Interviewer: The target is an HPr family phosphocarrier protein from Enorma.

Target sequence: MGTDGSCFATVTVRLPDGLHVALAYELAALIKTFDAKVSMRSWRREQAIRNGNDLLKLALRDGDSVDVSCSGSDAQALLDAVKGFLSGS

Starting nanobody, numbered sequentially along the chain: EVQLVESGGGLVQAGESLRLSCAASGSLSGALLVGWYRQPPGKQREGVAAILSRGQTFYAESVKGRFAISKANAKNTVYLQMNSLRPEDTAVYYCKVDTMDNEYWGQGTQVTVSS

Predicted starting complex, target first:
């Protein structure tokens, strides 16, 4: 749901051990592949994601619901990639 | 320290295929992600495809269904298969390796697609 340059989705995390350090850094590296920016909100925590430490601040666990917002020329591709990463698909 | 060398670029006609290779001088065991980027003439470098340490692959929308990234762990090599090439795919293609602490870039290989 978004126009050119922005989109968002709600994703259920399916990572059995949560978004631990190695996975957080891996996801951060994946995000940097795209010409887009992303922010995430889980419960009361919201972070613009620039690196793996920003992802760790969200403390995402298996089963958590996270709102993902992307903007930029590659926003939809980034959103799809983040959904696939977090949901295991 | 990792050094990366791309190869496989060249001049091809629209609709043809190319396979790019990215050979790493050292082990990729510490790599979180290996990606391909491209820089079209007069434009900024853009991401094309990525492969995670776990083997998941991701693609920019402009190349989905046409390009495929893969890796040969025994050879410390990552590939980009580029099918159904179009003139707008013309660019210098770079591979990049991300680790926890660093990123490493190759020198680039030119791909030119004529109509």
């Amino acid at each position: 749901m978004g126009t050119d340059g922005s989109c968002f989705a709600t994703v259920t995390v399916r990572l059995p051990d949560g978004l631990h350090v190695a996975l957080a850094y891996e996801l951060a590296a994946l995000i940097k592949t795209f010409d887009a920016k992303v922010s995430m909100r889980s419960w009361r925590r919201e972070q613009a994601i620039r690196n793996g430490n920003d992802l760790l601040k969200l403390a995402l666990r298996d089963g958590d619901s996270v709102d993902v917002s992307c903007s930029g020329s590659d926003a939809q591709a980034l959103l799809d990639a983040v959904k696939g990463f977090l949901s295991g698909s | 320290e990792v050094q990366l060398v791309e190869s496989g670029g060249g001049l091809v006609q629209a609709g043809e295929s190319l396979r790019l290779s990215c050979a790493a001088s050292g082990s990729l065991s510490g790599a979180l992600l290996v990606g391909w980027y491209r820089q079209p003439p007069g434009k900024q470098r853009e991401g094309v495809a990525a492969i995670l340490s776990r083997g998941q692959t991701f693609y920019a929308e402009s190349v989905k269904g046409r390009f495929a990234i893969s890796k040969a762990n025994a050879k410390n090599t990552v590939y980009l298969q580029m099918n159904s090439l179009r003139p707008e795919d013309t660019a210098v293609y770079y591979c990049k390796v991300d680790t926890m602490d660093n990123e490493y870039w190759g020198q680039g290989t030119q791909v030119t697609v004529s109509s």

Designer: All structures and binding outcomes here are computed predictions, with no measurements behind them.

Interviewer: The first round edits the binder's CDR2 with p.Arg54Gly, p.Phe58Met and p.Tyr59Phe. Arg54 forms a salt bridge with target Glu26, Phe58 rests against target Leu30 and Ala81, and Tyr59 grazes target Phe34 and Ala77. What do you predict for engagement?

Designer: Probably much weaker engagement. No reliable bound arrangement emerges. Losing a charge pair and an aromatic contact together may be responsible. The starting design remains the template, the design we build on.

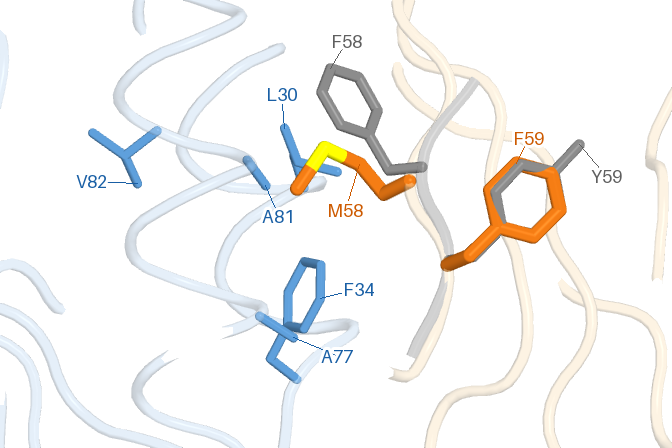
Binder edits p.Phe58Met and p.Tyr59Phe are overlaid on the template's pose near target Leu30, Phe34 and Ala81, with old side chains gray, new ones orange and target residues blue. In every panel, a dashed line is a polar contact in that particular model; some don't hold up in repeat predictions, and the text doesn't count them.

Interviewer: Next come p.Leu32Arg, p.Leu33Tyr, p.Leu52Asp and p.Phe58Val. In CDR1, Leu32 meets target Tyr25 and Glu26, and Leu33 meets target Ala29 and Leu30. In CDR2, Leu52 touches target Glu26 and Phe85, and Phe58 target Leu30 and Ala81. Does binding improve?

Designer: No, predicted binding is far worse, with no dependable placement. Charges may suit this largely nonpolar patch poorly, especially an aspartate near target Glu26.

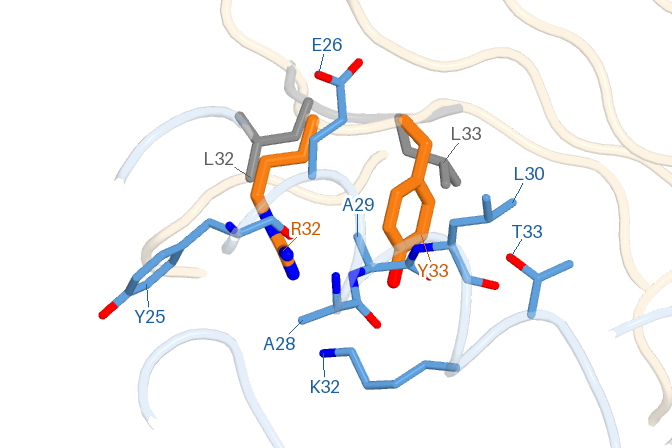
Edits p.Leu33Tyr and p.Leu32Arg are overlaid near target Tyr25, Glu26, Ala29 and Leu30.

Interviewer: Take p.Leu33Ala, p.Leu52Tyr, p.Ser53Phe and p.Tyr59Trp. Both leucines lie against the target helix carrying Glu26 and Leu30, binder Ser53 hydrogen-bonds to that glutamate, and binder Tyr59 is peripheral. Tighter, looser or the same?

Designer: Much looser, by prediction, and the new contacts are uncertain. Alanine could leave a gap, while phenylalanine lacks serine's hydrogen-bonding hydroxyl.

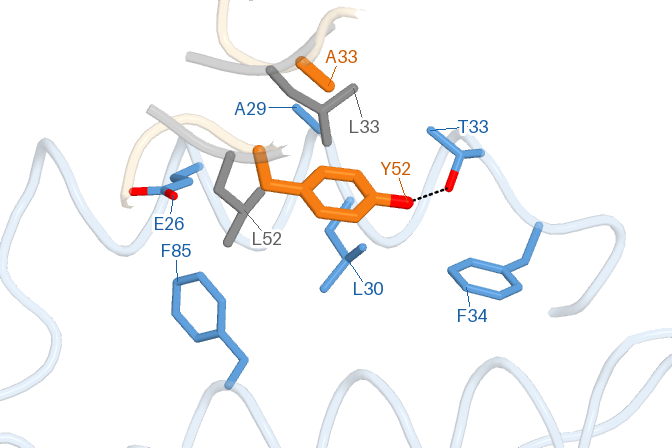
Edits p.Leu52Tyr and p.Leu33Ala appear with target Glu26, Leu30 and Phe85.

Interviewer: What is your verdict on p.Val34Leu, p.Gln56Lys, p.Thr57Ala and p.Phe58Tyr? Binder Val34 and Thr57 make no lasting contact, Gln56 brushes target Gly84, Phe85 and Ser89, and Phe58 covers target Leu30 and Ala81.

Designer: Favourable; predicted binding goes up, and this becomes the template. Lys56 settles against target Ser89, and Tyr58 keeps the old ring's contacts while adding target Phe34. Binder Leu34 and Ala57 still have no steady partner. Elsewhere, binder Ala50 meets target Thr33 and binder Glu61 meets target Ala77, though Ser53 loses its backbone hydrogen bond to target Glu26. Broader packing may explain the gain, but no single edit can claim it.

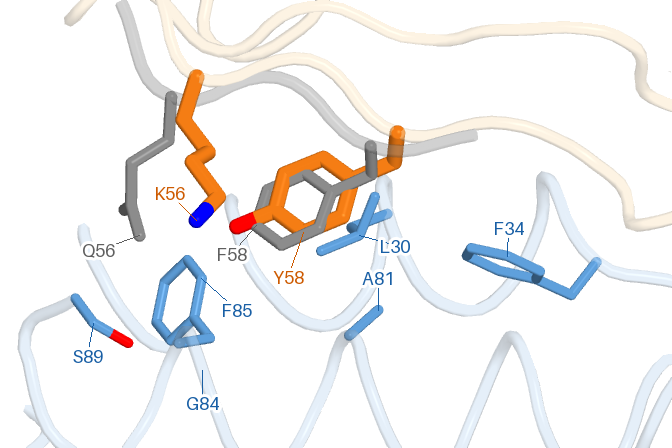
Edits p.Phe58Tyr and p.Gln56Lys appear with target Leu30, Phe34, Ala81 and Ser89.

Interviewer: Now p.Ala31Phe, p.Arg54Lys and p.Asp98Glu. Binder Ala31 has no steady contact, Arg54 pairs with target Glu26, and Asp98 in CDR3 touches target Ala29. An improvement or a liability?

Designer: It improves predicted binding, so all three edits join the template. Glu98 still touches target Ala29 and adds a salt bridge to target Lys32, plausibly because glutamate reaches one carbon further. Neither Phe31 nor Lys54 holds a contact, so the Arg54 bridge is gone. Meanwhile binder Leu52 reaches target Leu30, Ser53 regains its backbone bond, and binder Lys64 pairs with target Asp80, as in the starting design. Binder Glu61 leaves target Ala77. The credit belongs to the set.

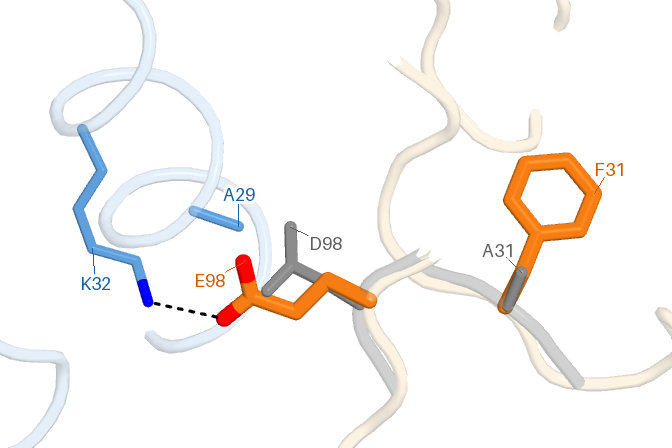
Edits p.Asp98Glu and p.Ala31Phe appear with target Ala29 and Lys32.

Interviewer: Consider p.Leu33Phe, p.Lys56Arg, p.Tyr59Pro and p.Glu103Arg. Leu33 sits on target Ala29 and Leu30, Lys56 hydrogen-bonds to the backbone of target Ser89, Tyr59 skims the interface, and Glu103 pairs with target Lys32. What happens to engagement?

Designer: It is expected to be far weaker, and no convincing complex forms. Arg103 would put a positive charge by the target's lysine, and proline could distort the binder's backbone.

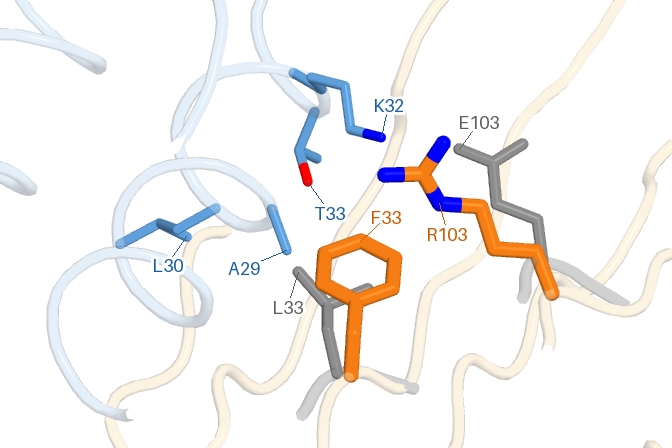
Edits p.Leu33Phe and p.Glu103Arg are overlaid near target Ala29, Leu30 and Lys32.

Interviewer: Do p.Leu33Phe, p.Tyr58Ile, p.Tyr59Val and p.Met100Leu improve binding? Binder Leu33 and Tyr58 share target Leu30, Tyr59 makes only glancing contact, and Met100 leans on target Tyr25.

Designer: No, modelled binding is much worse, and the binder's position is unresolved. The replacements are all hydrophobic, so I suspect shape matters: a ring replaces leucine, and short branched chains replace rings.

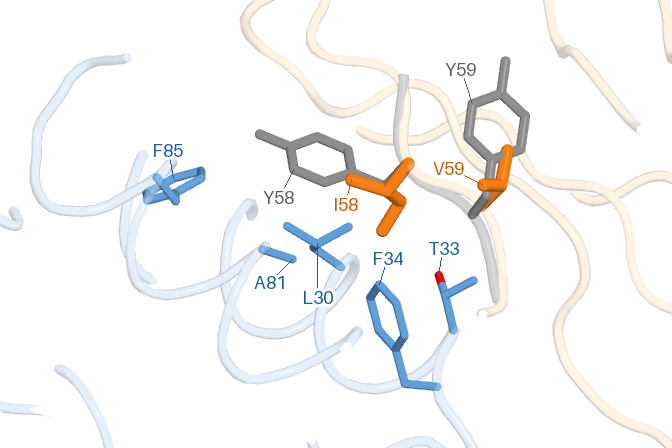
Edits p.Tyr58Ile and p.Tyr59Val are overlaid near target Leu30, Phe34 and Ala81.

Interviewer: Then p.Leu32Ser, p.Leu52Tyr, p.Lys96Asp and p.Met100Ile. Binder Leu32 and Met100 both touch target Tyr25, Leu52 spans target Glu26, Leu30 and Phe85, and binder Lys96 lies near the like-charged target Lys32. Tighter, looser or the same?

Designer: Far looser in the prediction, without trustworthy contacts. Asp96 should relieve repulsion, but any benefit may be outweighed by lost packing at target Tyr25 or crowding from binder Tyr52.

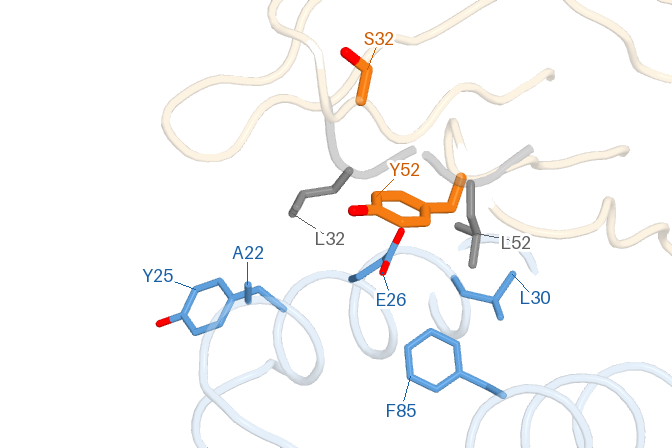
Edits p.Leu52Tyr and p.Leu32Ser are overlaid near target Tyr25, Glu26 and Phe85.

Interviewer: Your verdict on p.Ala50Leu, p.Leu52Arg and p.Glu103Tyr? Ala50 touches target Thr33, Leu52 nestles by target Leu30 and Phe85, and Glu103 bridges to target Lys32.

Designer: Unfavourable; computed binding drops sharply, with no settled fit. Arginine might seem suited to nearby target Glu26, but longer side chains at binder positions 50 and 52 may lack room, and Tyr103 gives up a charge pair.

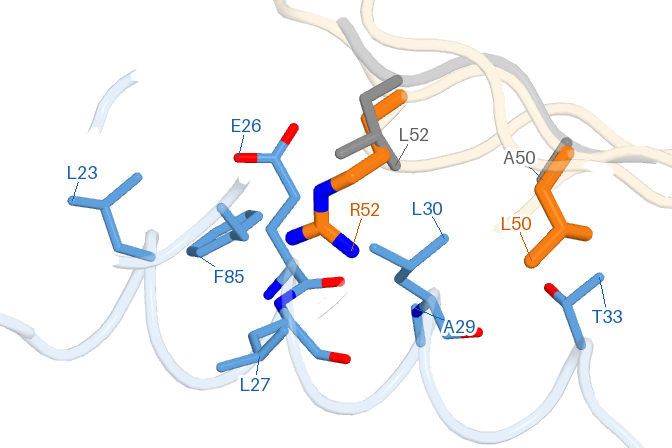
Edits p.Leu52Arg and p.Ala50Leu are overlaid near target Glu26, Leu30, Thr33 and Phe85.

Interviewer: This round has p.Leu33Tyr, p.Ser53Gln, p.Tyr58Ile and p.Met100Trp. Leu33 and Tyr58 contact target Leu30, Ser53 bonds to target Glu26, and Met100 meets target Tyr25. An improvement or a liability?

Designer: A large predicted liability, leaving the complex ill-defined. Enlarging three side chains that face one helix could push the surfaces apart.

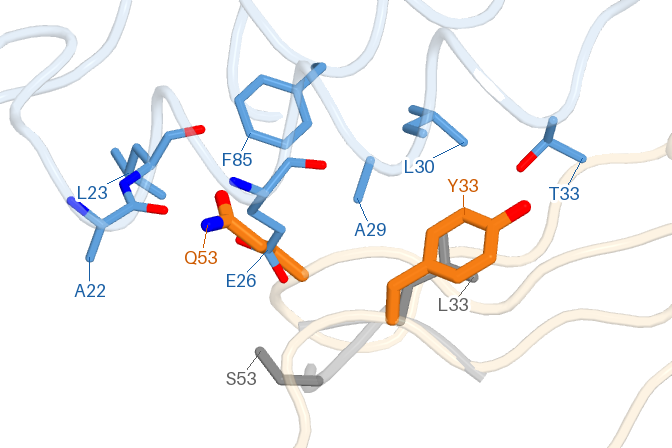
Edits p.Leu33Tyr and p.Ser53Gln are overlaid near target Glu26, Ala29 and Leu30.

Interviewer: Predict the effect of p.Leu52Phe, p.Ser53Pro and p.Glu98Phe. Leu52 and Ser53 both contact target Glu26, while Glu98 reaches target Ala29 and Lys32.

Designer: Probably much weaker engagement; the prediction finds no reliable docking. Proline has neither a backbone NH nor a hydroxyl to offer target Glu26, and Phe98 cannot form a salt bridge, so lost polar contacts are a likely cause.

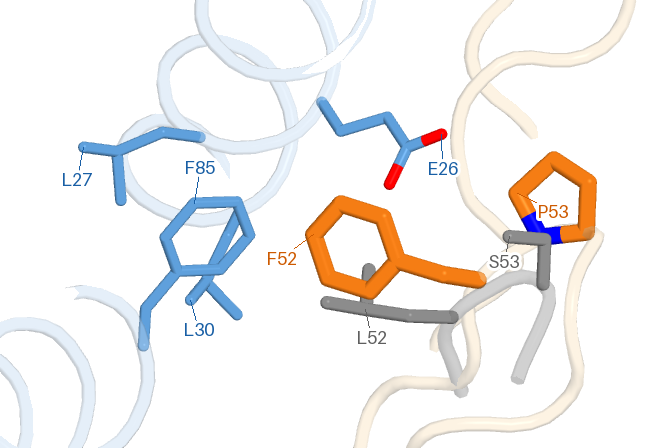
Edits p.Leu52Phe and p.Ser53Pro appear with target Glu26, Leu30 and Phe85.

Interviewer: Do p.Ala50Ile, p.Tyr58Phe and p.Tyr59Phe improve binding? Ala50 sits against target Thr33, Tyr58 against target Leu30 and Ala81, and Tyr59 just reaches target Phe34 and Ala77.

Designer: No, predicted binding is far worse, with no clear binding mode. The starting design docks with Phe58, so I suspect the bulk of Ile50, although the lost hydroxyls may also matter.

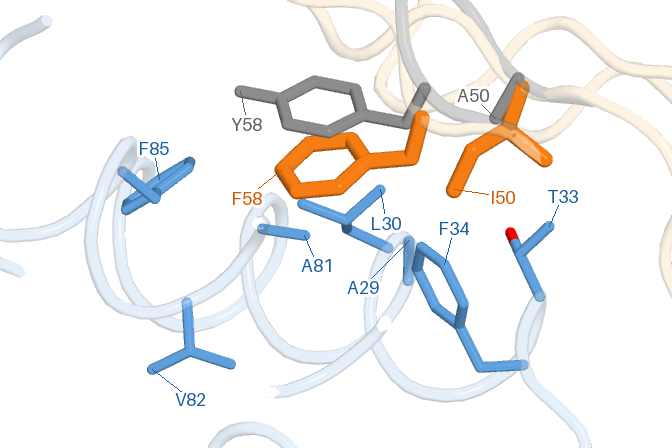
Edits p.Tyr58Phe and p.Ala50Ile are overlaid near target Leu30, Thr33 and Ala81.

Interviewer: Next are p.Leu52Ile, p.Tyr59Arg and p.Glu98Pro. Leu52 contacts target Glu26, Leu30 and Phe85, binder Tyr59 lies at the rim, and Glu98 pairs with target Lys32. Tighter, looser or the same?

Designer: Much looser, as modelled, and the contacts cannot be read. Pro98 removes the acid and may bend CDR3, so we cannot tell whether Ile52 alone would be tolerated.

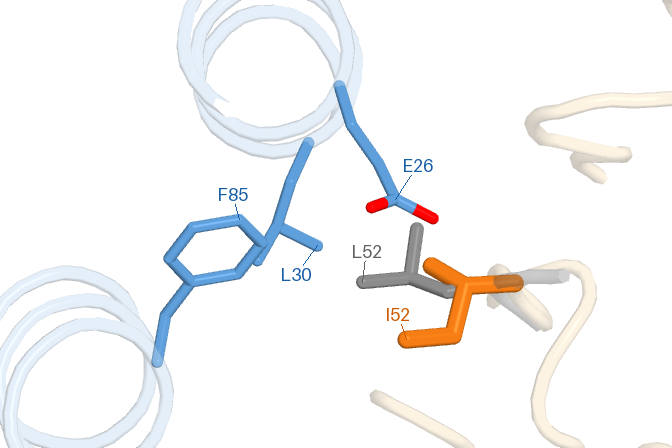
Edit p.Leu52Ile is overlaid near target Glu26, Leu30 and Phe85.

Interviewer: How do you judge p.Leu52Lys, p.Tyr58His, p.Glu98Gly and p.Glu103Leu? Leu52 and Tyr58 press on target Leu30, and both glutamates pair with target Lys32.

Designer: Unfavourable; expected binding falls steeply, with no credible placement. Removing both acids while making the cover over target Leu30 more polar probably undermines both regions.

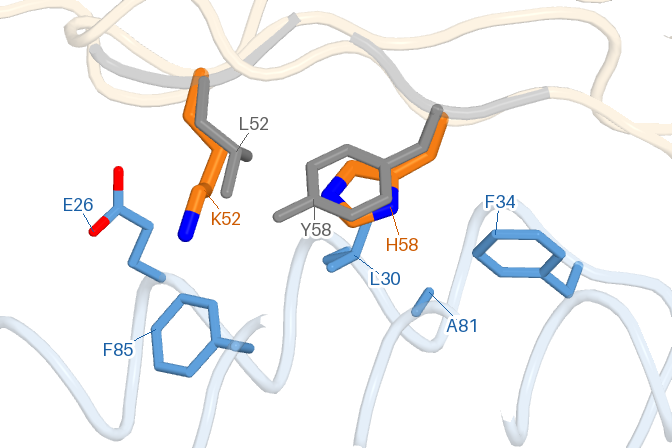
Edits p.Leu52Lys and p.Tyr58His are overlaid near target Leu30, Ala81 and Phe85.

Interviewer: Now p.Leu34Val, p.Ala57Thr and p.Tyr58Phe restore starting residues. Of the three, only Tyr58 steadily touches the target, at Leu30 and Ala81. An improvement or a liability?

Designer: A large liability for predicted binding, although Phe58 keeps both contacts. Binder Tyr37 trades its hydrogen bond to the backbone of target Lys32 for packing against target Thr33. Binder Leu52 loses target Leu30, and Ser53 loses its backbone bond to target Glu26. The edited residues may help position their neighbours, since their own contacts don't explain the drop.

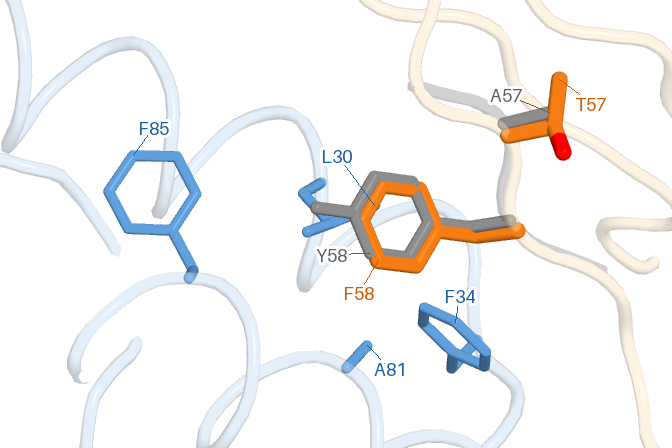
Edits p.Tyr58Phe and p.Ala57Thr appear with target Leu30, Phe34 and Ala81.

Interviewer: And p.Leu34Val, p.Ala57Thr and p.Tyr58Phe together with p.Lys54Arg? Again only Tyr58 has steady partners, target Leu30 and Ala81. What do you predict?

Designer: Probably much weaker engagement than the template. Arg54 recovers its salt bridge to target Glu26 and Phe58 keeps its packing, but the same changes recur at binder Tyr37, Leu52 and Ser53. That bridge appears insufficient to offset the other reversions.

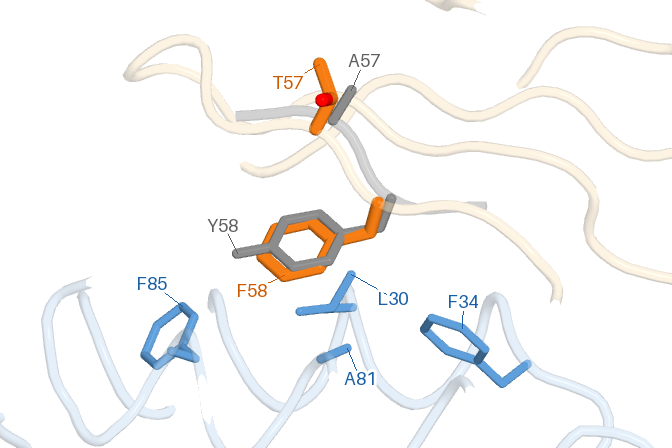
Edits p.Tyr58Phe and p.Ala57Thr are shown beside target Leu30, Ala81 and Phe85.

Interviewer: Which design is best overall?

Designer: The template from round five, carrying p.Ala31Phe, p.Val34Leu, p.Arg54Lys, p.Gln56Lys, p.Thr57Ala, p.Phe58Tyr and p.Asp98Glu. Its interface is confidently modelled, and its predicted binding is far better than the starting design's.

Final sequence: EVQLVESGGGLVQAGESLRLSCAASGSLSGFLLLGWYRQPPGKQREGVAAILSKGKAYYAESVKGRFAISKANAKNTVYLQMNSLRPEDTAVYYCKVETMDNEYWGQGTQVTVSS

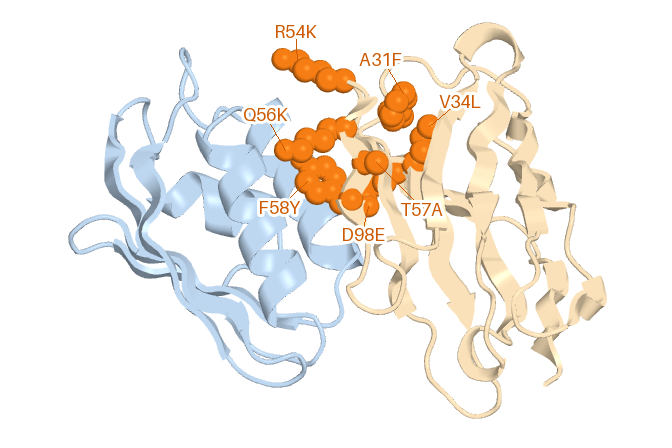
The final complex shows the target in pale blue, the binder in pale orange and side chains changed from the start as orange spheres.

Interviewer: What does this target want from a binder?

Designer: The predictions favour a closely fitted hydrophobic surface over target Tyr25, Ala29, Leu30, Ala81 and Phe85. The binder supplies it with leucines at 32, 33 and 52, tyrosine at 58 and methionine at 100, plus a small alanine at 50 against target Thr33.

Around that, they favour hydrogen bonds from binder Ser53 to target Glu26, and from binder Tyr37 and Lys56 to the target backbone at Lys32 and Ser89 respectively. Binder glutamates at 98 and 103 pair with target Lys32, and binder Lys64 with target Asp80. Binder Leu34 and Ala57 are best kept together with Tyr58, despite lacking steady contacts themselves.

They disfavour designs that put charges or rings in place of the contacting leucines, enlarge binder position 50, introduce prolines at the interface or strip the CDR3 acids. Because the edits come in groups, each preference for a single position remains an inference.